Researcher: The target is SWR1-complex protein 7 from Kluyveromyces: MSTQNDSIALLLLQITLYHQQELAHADSSLSLDELLVEPIVDNTVVEKFTSHSMVQIYAPELAPLNIRSIKGLISDLFTNTNIQEPKNLITLANHYYSERLNYLQEEKIPELIQQMKDEYRKLAE

The starting binder is a nanobody: QVQLQESGGGLVQAGGSLRLSCAASGSTSSIKTMGWYRQAPGKEREFVAGISRGGNTNYADSVKGRFTISRDNAKNTVYLQMNSLKPEDTAVYYCAVVTSPLGAVLILNPKNVNYWGQGTQVTVSS

Folding the sequences together gives this model.
């Protein structure tokens, strides 16, 4: 489903973002503002992403990816995501989080409510 | 609503070359990754090649070094240059589109393909 793919994109962005925060905290010569635009992608990001249960269950074709391939996916996220704000890891992650919330509010929850109403009517018959 | 039109298929002798094209129309802003699948008679549809809007490519092992995928983002068109063709390349070739930003890899699983073309026949004679 397209919403699961957006959740996996969000996962990659969140793992990458948190890693940049840790790198900048550990090394005062690194600027978090610069890392948010040009993140350092190392084996920590790769291992956390490819081993994550969401990837293993919902997108297993991503599990064997190496660092070069993960860098390519992150580059595609910057290139292919259309937003009005300046692009960085935070604004991209917020975009996919908002898309997930909008899906839940506008489509999934109303669909589930209708399914429950239909099942309830069948039981009342 | 993305419509895909393949062209460039035909009959060619082994060792020959063909160039396939696939033009996308409709809601083309949603297109992130374009690529090609193929299906030989009696076989399952298999991945051939894919390319993201940013140029990130993937190829099936069976075609690496012989096939080259490229795209023109302004024309929403993907191309497959097929060189050193073999009889086992004989198949119907299908254009494929993935709308996910992770599409460069997600295209490897046909379940993730959002839009399919109608196909173009490639026949390689010995």
């Amino acid at each position: 489903m397209s919403t699961q793919n957006d959740s996996i994109a969000l996962l990659l962005l969140q793992i990458t973002l948190y890693h940049q925060q840790e790198l900048a905290h550990a090394d005062s010569s690194l600027s978090l503002d610069e890392l948010l635009v040009e993140p350092i992608v190392d084996n920590t990001v790769v291992e956390k992403f490819t081993s994550h249960s969401m990837v293993q269950i919902y997108a297993p074709e991503l599990a064997p990816l190496n660092i070069r391939s993960i860098k390519g996916l992150i580059s595609d996220l910057f290139t292919n995501t259309n937003i009005q704000e300046p692009k960085n890891l935070i604004t991209l992650a917020n975009h996919y989080y908002s898309e997930r919330l909008n899906y839940l509010q506008e489509e999934k929850i109303p669909e589930l409510i209708q399914q429950m109403k239909d099942e309830y009517r069948k039981l009342a018959e | 609503q993305v419509q895909l039109q393949e062209s460039g298929g035909g009959l060619v002798q082994a060792g020959g070359s063909l160039r396939l094209s696939c033009a996308a129309s409709g809601s083309t802003s949603s297109i992130k990754t374009m690529g090609w699948y193929r299906q030989a008679p009696g076989k399952e549809r298999e991945f051939v090649a894919g390319i993201s809007r940013g140029g990130n490519t993937n190829y099936a092992d069976s075609v690496k070094g012989r096939f080259t995928i490229s795209r023109d983002n302004a024309k929403n068109t993907v191309y497959l240059q097929m060189n050193s063709l073999k009889p086992e390349d004989t198949a119907v070739y299908y254009c494929a589109v993935v709308t996910s930003p992770l599409g460069a890899v997600l295209i490897l699983n046909p379940k993730n393909v959002n839009y399919w073309g109608q196909g173009t026949q490639v026949t390689v004679s010995s």

Where do they meet?

Modeller: On a largely helical surface of the target. The binder's CDR3 covers a hydrophobic patch that includes target I8, A9, L62, L73 and L77, while CDR1 and CDR2 lie near target D76 and N80. Numbering runs sequentially along each chain, with no antibody scheme. Every structure and outcome here is a computed prediction, with nothing measured in an assay.

Researcher: In CDR3, A104 grazes target D76 and N112 hydrogen-bonds to target E61. With A104T/N112Y, does the binder hold on any differently?

Modeller: Yes, its predicted hold is far weaker, with no reliable pose. Losing the bond to E61 may matter, but the two swaps come together, so neither can take the blame alone.

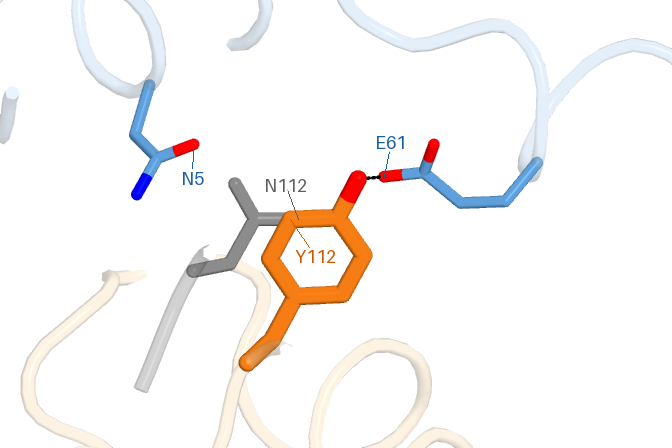
N112Y beside target N5 and E61, with the old side chain gray, the new one orange and target residues blue. In every panel, a dashed line is a polar contact in that particular model; the text follows the consensus of the predictions, so the two can differ.

Researcher: S52 in CDR2 hydrogen-bonds to target D76. Does S52A weaken or strengthen the grip?

Modeller: It weakens the predicted grip greatly, and the binder's placement becomes uncertain. Alanine lacks the hydroxyl, which suggests that this small hydrogen-bond donor helps anchor CDR2.

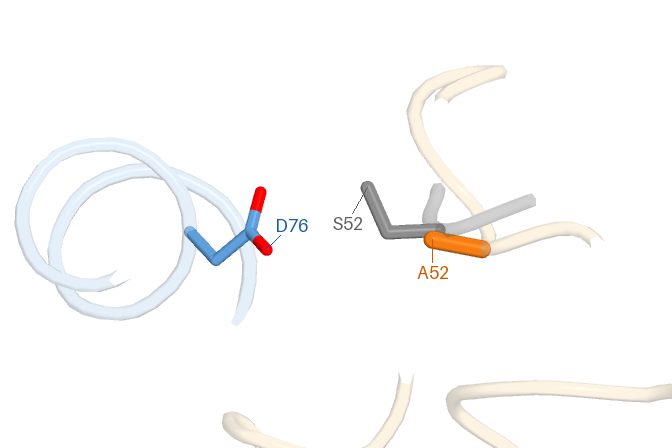
S52A beside target D76.

Researcher: Its neighbour R53 only brushes target N80. Does R53Q enhance binding?

Modeller: No, it reduces predicted binding and leaves the pose in doubt. So light a contact doesn't explain the loss.

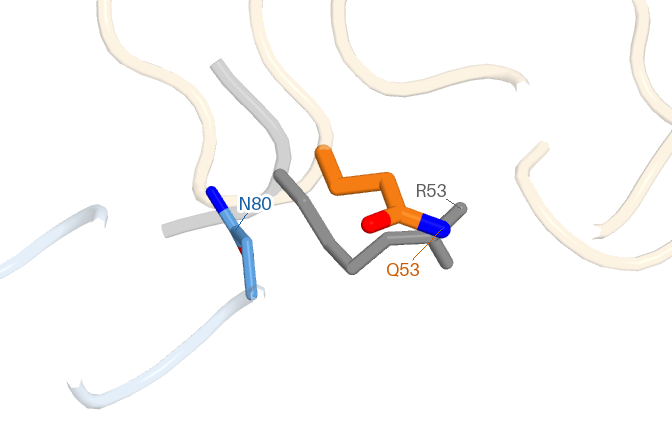
R53Q beside target N80.

Researcher: L102 in CDR3 rests against target I8, A9, L73 and L77. Would L102F help or hurt?

Modeller: It is predicted to hurt badly, and no convincing complex emerges. Leucine already reaches across the patch, so a larger, rigid ring may not fit with the loop seated as it is.

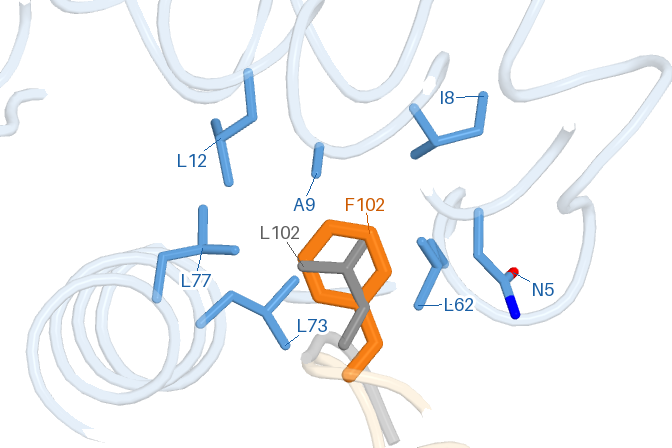
L102F among target I8, A9, L12, L62, L73 and L77.

Researcher: L106, also in CDR3, lies against target N5, E61 and L62. With L106I, would binding suffer?

Modeller: Yes, predicted binding suffers, and the pose is unreliable. Isoleucine is just as hydrophobic but branches closer to the backbone, so shape is the likely problem.

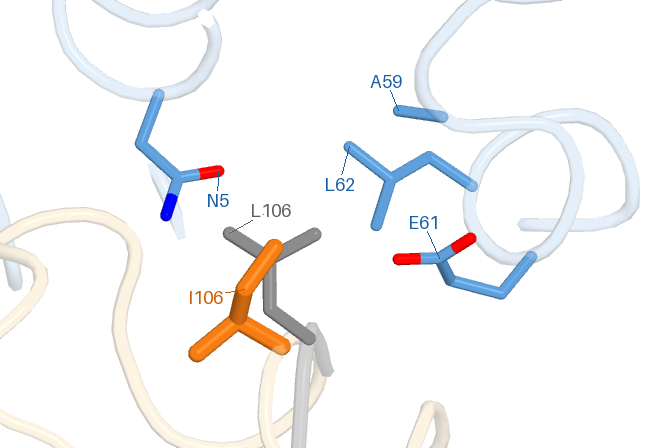
L106I near target N5, E61 and L62.

Researcher: Back to A104 and its faint contact with target D76. Does A104R gain or lose affinity?

Modeller: Neither; predicted affinity is about the same. The arginine forms a salt bridge with target D76 and a hydrogen bond to the backbone of target G72. However, binder S52 loses its bond to D76, and binder K32 and V105 lose touch with target N80 and E61, respectively. Gains and losses seem to cancel, and the starting design remains the parent sequence.

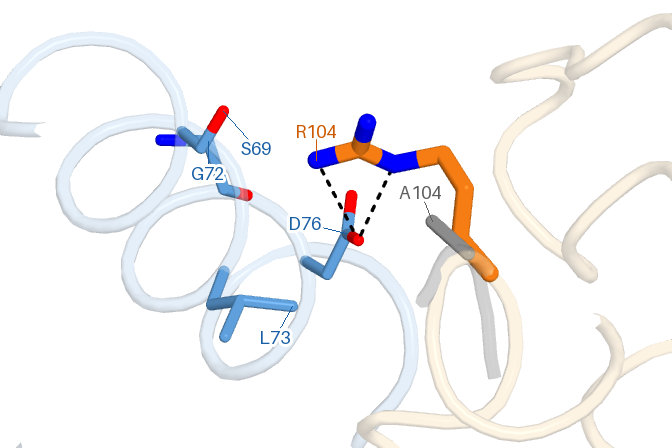
A104R near target S69, G72, L73 and D76.

Researcher: N56 in CDR2 hydrogen-bonds to target D76, the residue that A104 grazes. With N56L/A104T, does the binder hold on any differently?

Modeller: Yes, it is predicted to hold on better, and this becomes the parent sequence. The pose shifts. L56 settles against target S75 and T79, while T104 bonds to target D76 through both backbone and side chain. Binder S52 trades D76 for a bond to target T79, and binder T33 and the R53 backbone gain bonds to target N80. Binder L102, meanwhile, pulls away from target I8 and A9.

The new polar network probably outweighs that lost packing, though neither swap can be credited alone. It also shows that threonine at 104 is acceptable in the right company.

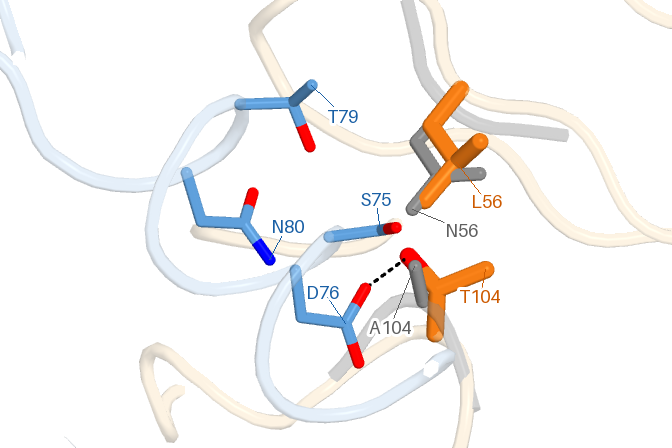
N56L/A104T near target S75, D76, T79 and N80, with the old binder laid onto the new pose.

Researcher: S100 in CDR3 sits against target N5. Does S100N weaken or strengthen the grip?

Modeller: It strengthens the predicted grip, so N100 joins the parent sequence. Asparagine keeps the contact with target N5 and adds a hydrogen bond, probably because its amide reaches farther than serine's hydroxyl.

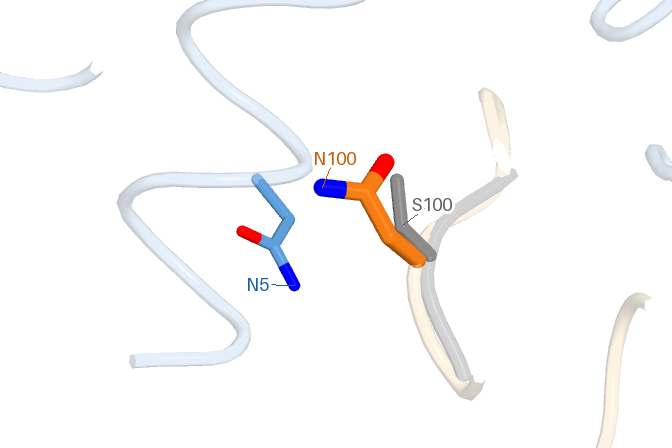
S100N beside target N5.

Researcher: G54 in CDR2 makes a backbone-to-backbone hydrogen bond with target T79. V105 in CDR3 now touches target G72 and L73, and its backbone bonds to target D76. Does G54D/V105I enhance binding?

Modeller: No, it sharply reduces predicted binding, with no trustworthy pose. Both swaps add bulk where the backbone comes close to the target, and aspartate adds negative charge too. Either could be responsible.

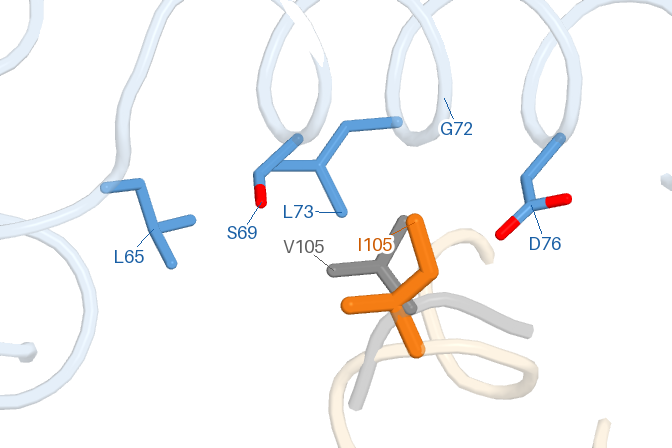
V105I near target L65, S69, G72, L73 and D76.

Researcher: S52 now nestles against target T79 and hydrogen-bonds to it. Would S52R help or hurt?

Modeller: It hurts the predicted interaction severely, and the binder finds no dependable position. Arginine is probably too long for this close contact. Together with the alanine result, that suggests the position needs both small size and a hydroxyl.

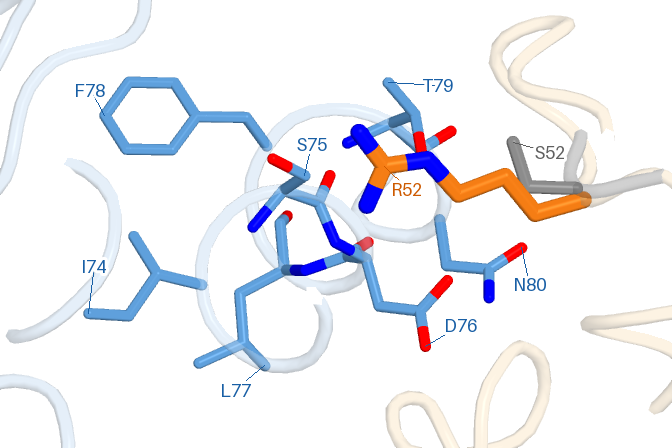
S52R near target S75, D76, T79 and N80, with the variant laid onto the earlier design's pose.

Researcher: T104 holds target D76 through its backbone and side chain. With T104L, would binding suffer?

Modeller: Yes, predicted binding suffers heavily, and the pose is uncertain. Leucine removes the hydroxyl and puts a bulky nonpolar group beside a carboxylate, which is likely a poor exchange.

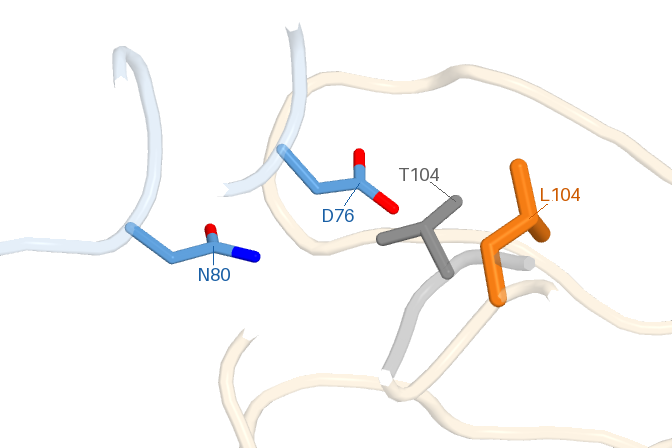
T104L beside target D76 and N80.

Researcher: Take G54 on its own, with its backbone bond to target T79. Does G54S gain or lose affinity?

Modeller: It loses a great deal of predicted affinity, and no clear pose remains. Even a small side chain seems unwelcome, perhaps because the bond needs a close approach or a backbone shape that glycine adopts most easily. That could also account for the G54D/V105I result.

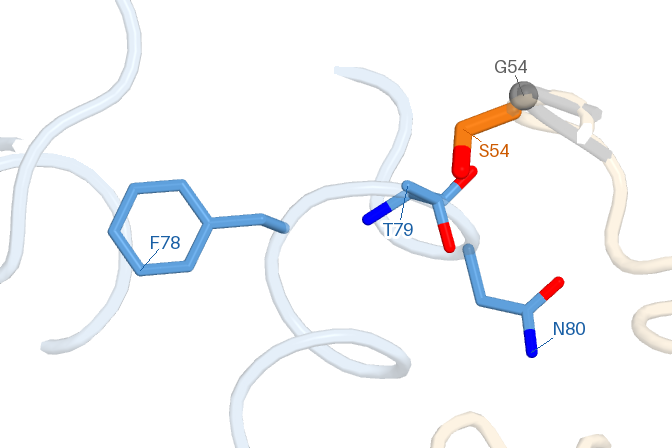
G54S near target F78, T79 and N80, with the variant laid onto the earlier design's pose.

Researcher: L56 lies along target S75, D76 and T79, and T104 bonds to target D76. With L56N/T104R, does the binder hold on any differently?

Modeller: Yes, its predicted hold is far weaker, and the pose shifts. N56 bonds to target D76, while R104 forms a salt bridge with D76 and bonds to the target G72 backbone. Binder N100 gains bonds to target D6 and the N5 backbone, and binder L102 regains target I8.

But binder T33 and R53 lose their bonds to target N80, and binder S52 loses its bond to target T79. That network appears to be worth more than the salt bridge and the other new contacts.

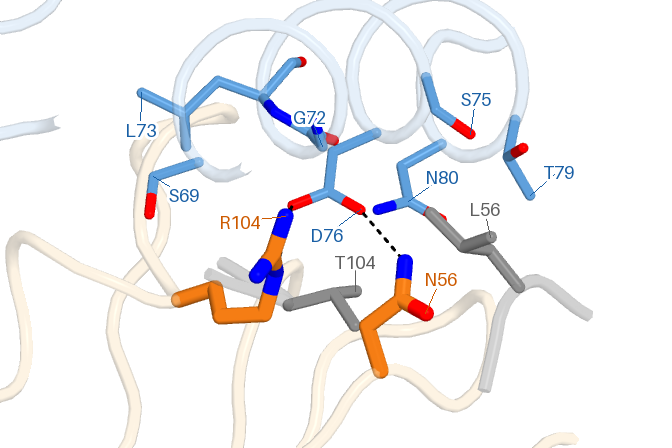
L56N/T104R near target G72, S75, D76, T79 and N80.

Researcher: P101 in CDR3 rests against target L77 and Y96, with a backbone bond to target N80, and T104 bonds to target D76. Does P101I/T104L weaken or strengthen the grip?

Modeller: It weakens the predicted grip greatly, leaving no credible pose. Proline may help shape the loop, but T104L alone already causes a large drop, so this says little about position 101.

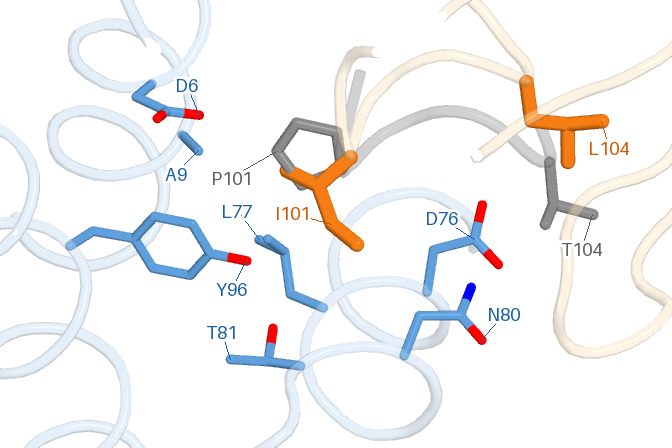
P101I/T104L near target D76, L77, N80 and Y96.

Researcher: In this parent sequence, L102 touches just target L73 and L77. Does L102Y enhance binding?

Modeller: No, predicted binding falls steeply, and the placement is doubtful. Tyrosine may push its hydroxyl into a hydrophobic patch that offers it no good partner.

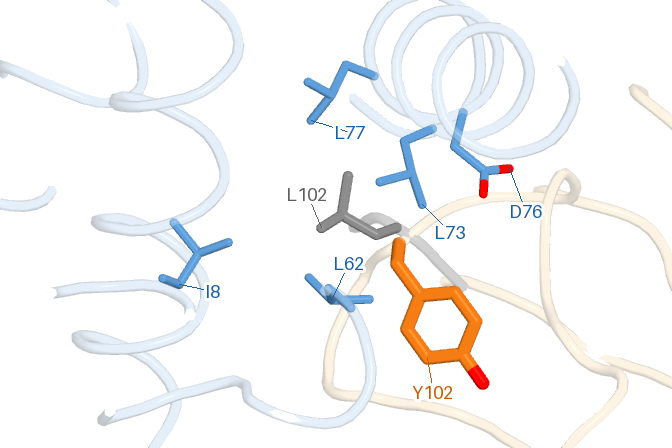
L102Y near target I8, L62, L73 and L77, with the variant laid onto the earlier design's pose.

Researcher: V105 sits against target G72 and L73, with its backbone bonded to target D76. Would V105D help or hurt?

Modeller: It is predicted to hurt badly, with no settled pose. Aspartate would bring a charge against nonpolar L73 and close to the like charge of D76, both probably unfavorable.

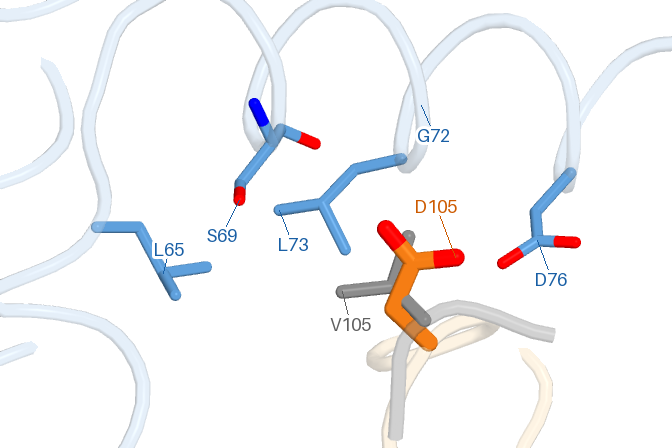
V105D near target G72, L73 and D76, with the variant laid onto the earlier design's pose.

Researcher: Return to L102, which touches target L73 and L77. If L102F is made in the current parent sequence, would binding suffer?

Modeller: No, predicted binding improves greatly, and the swap is kept. F102 retains target L73 and L77 and extends to target I8, A9, L12 and L62.

The same swap fares far worse in the starting design. The shift that comes with N56L/A104T draws leucine away from I8 and A9, plausibly opening room for the ring, though S100N may also contribute. Tyrosine's poor showing in this same parent sequence then points to its hydroxyl.

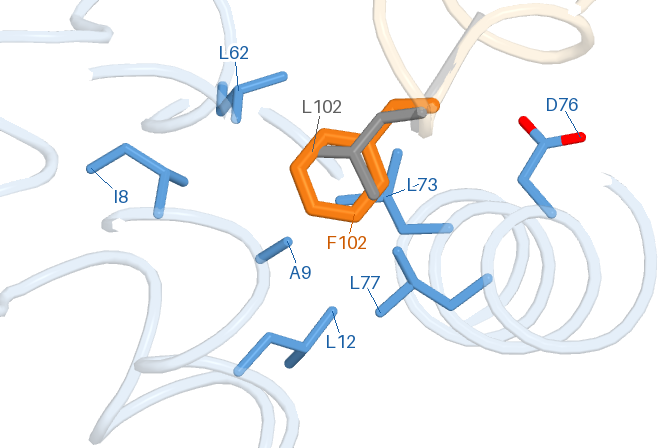
L102F among target I8, A9, L12, L62, L73 and L77.

Researcher: Which design is best overall?

Modeller: The one carrying N56L/S100N/L102F/A104T. It is predicted to bind far better than the start, and its interface is modelled with confidence.

Its sequence is: QVQLQESGGGLVQAGGSLRLSCAASGSTSSIKTMGWYRQAPGKEREFVAGISRGGLTNYADSVKGRFTISRDNAKNTVYLQMNSLKPEDTAVYYCAVVTNPFGTVLILNPKNVNYWGQGTQVTVSS

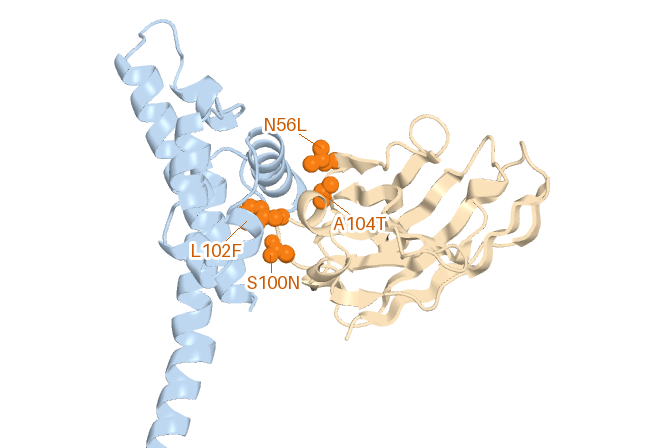
The whole final complex, with the target pale blue, the binder pale orange and the side chains that differ from the start as orange spheres.

Researcher: So what does this target want from a binder?

Modeller: The predictions favor a filled hydrophobic patch next to a close network of hydrogen bonds. Phenylalanine at binder position 102 fills the patch formed by target I8, A9, L12, L62, L73 and L77, provided the pose leaves room. Binder P101 and V105 add nonpolar contacts on either side, and an amide at 100 reaches target N5.

Target D76 is held by the backbone of binder G103, T104 and V105, plus the threonine hydroxyl. Target T79 pairs with a small hydroxyl at binder 52 and the backbone of glycine at 54, with L56 resting alongside. Target N80 bonds to binder T33 and the backbones of R53 and P101.

The predictions argue against adding a side chain at 54, removing the hydroxyl or adding bulk at 52, and using tyrosine at 102, leucine at 104 or aspartate at 105. They also disfavor gaining a salt bridge to D76 at the expense of the bonds to T79 and N80. A swap that fares poorly in one pose can deserve another look once the pose changes.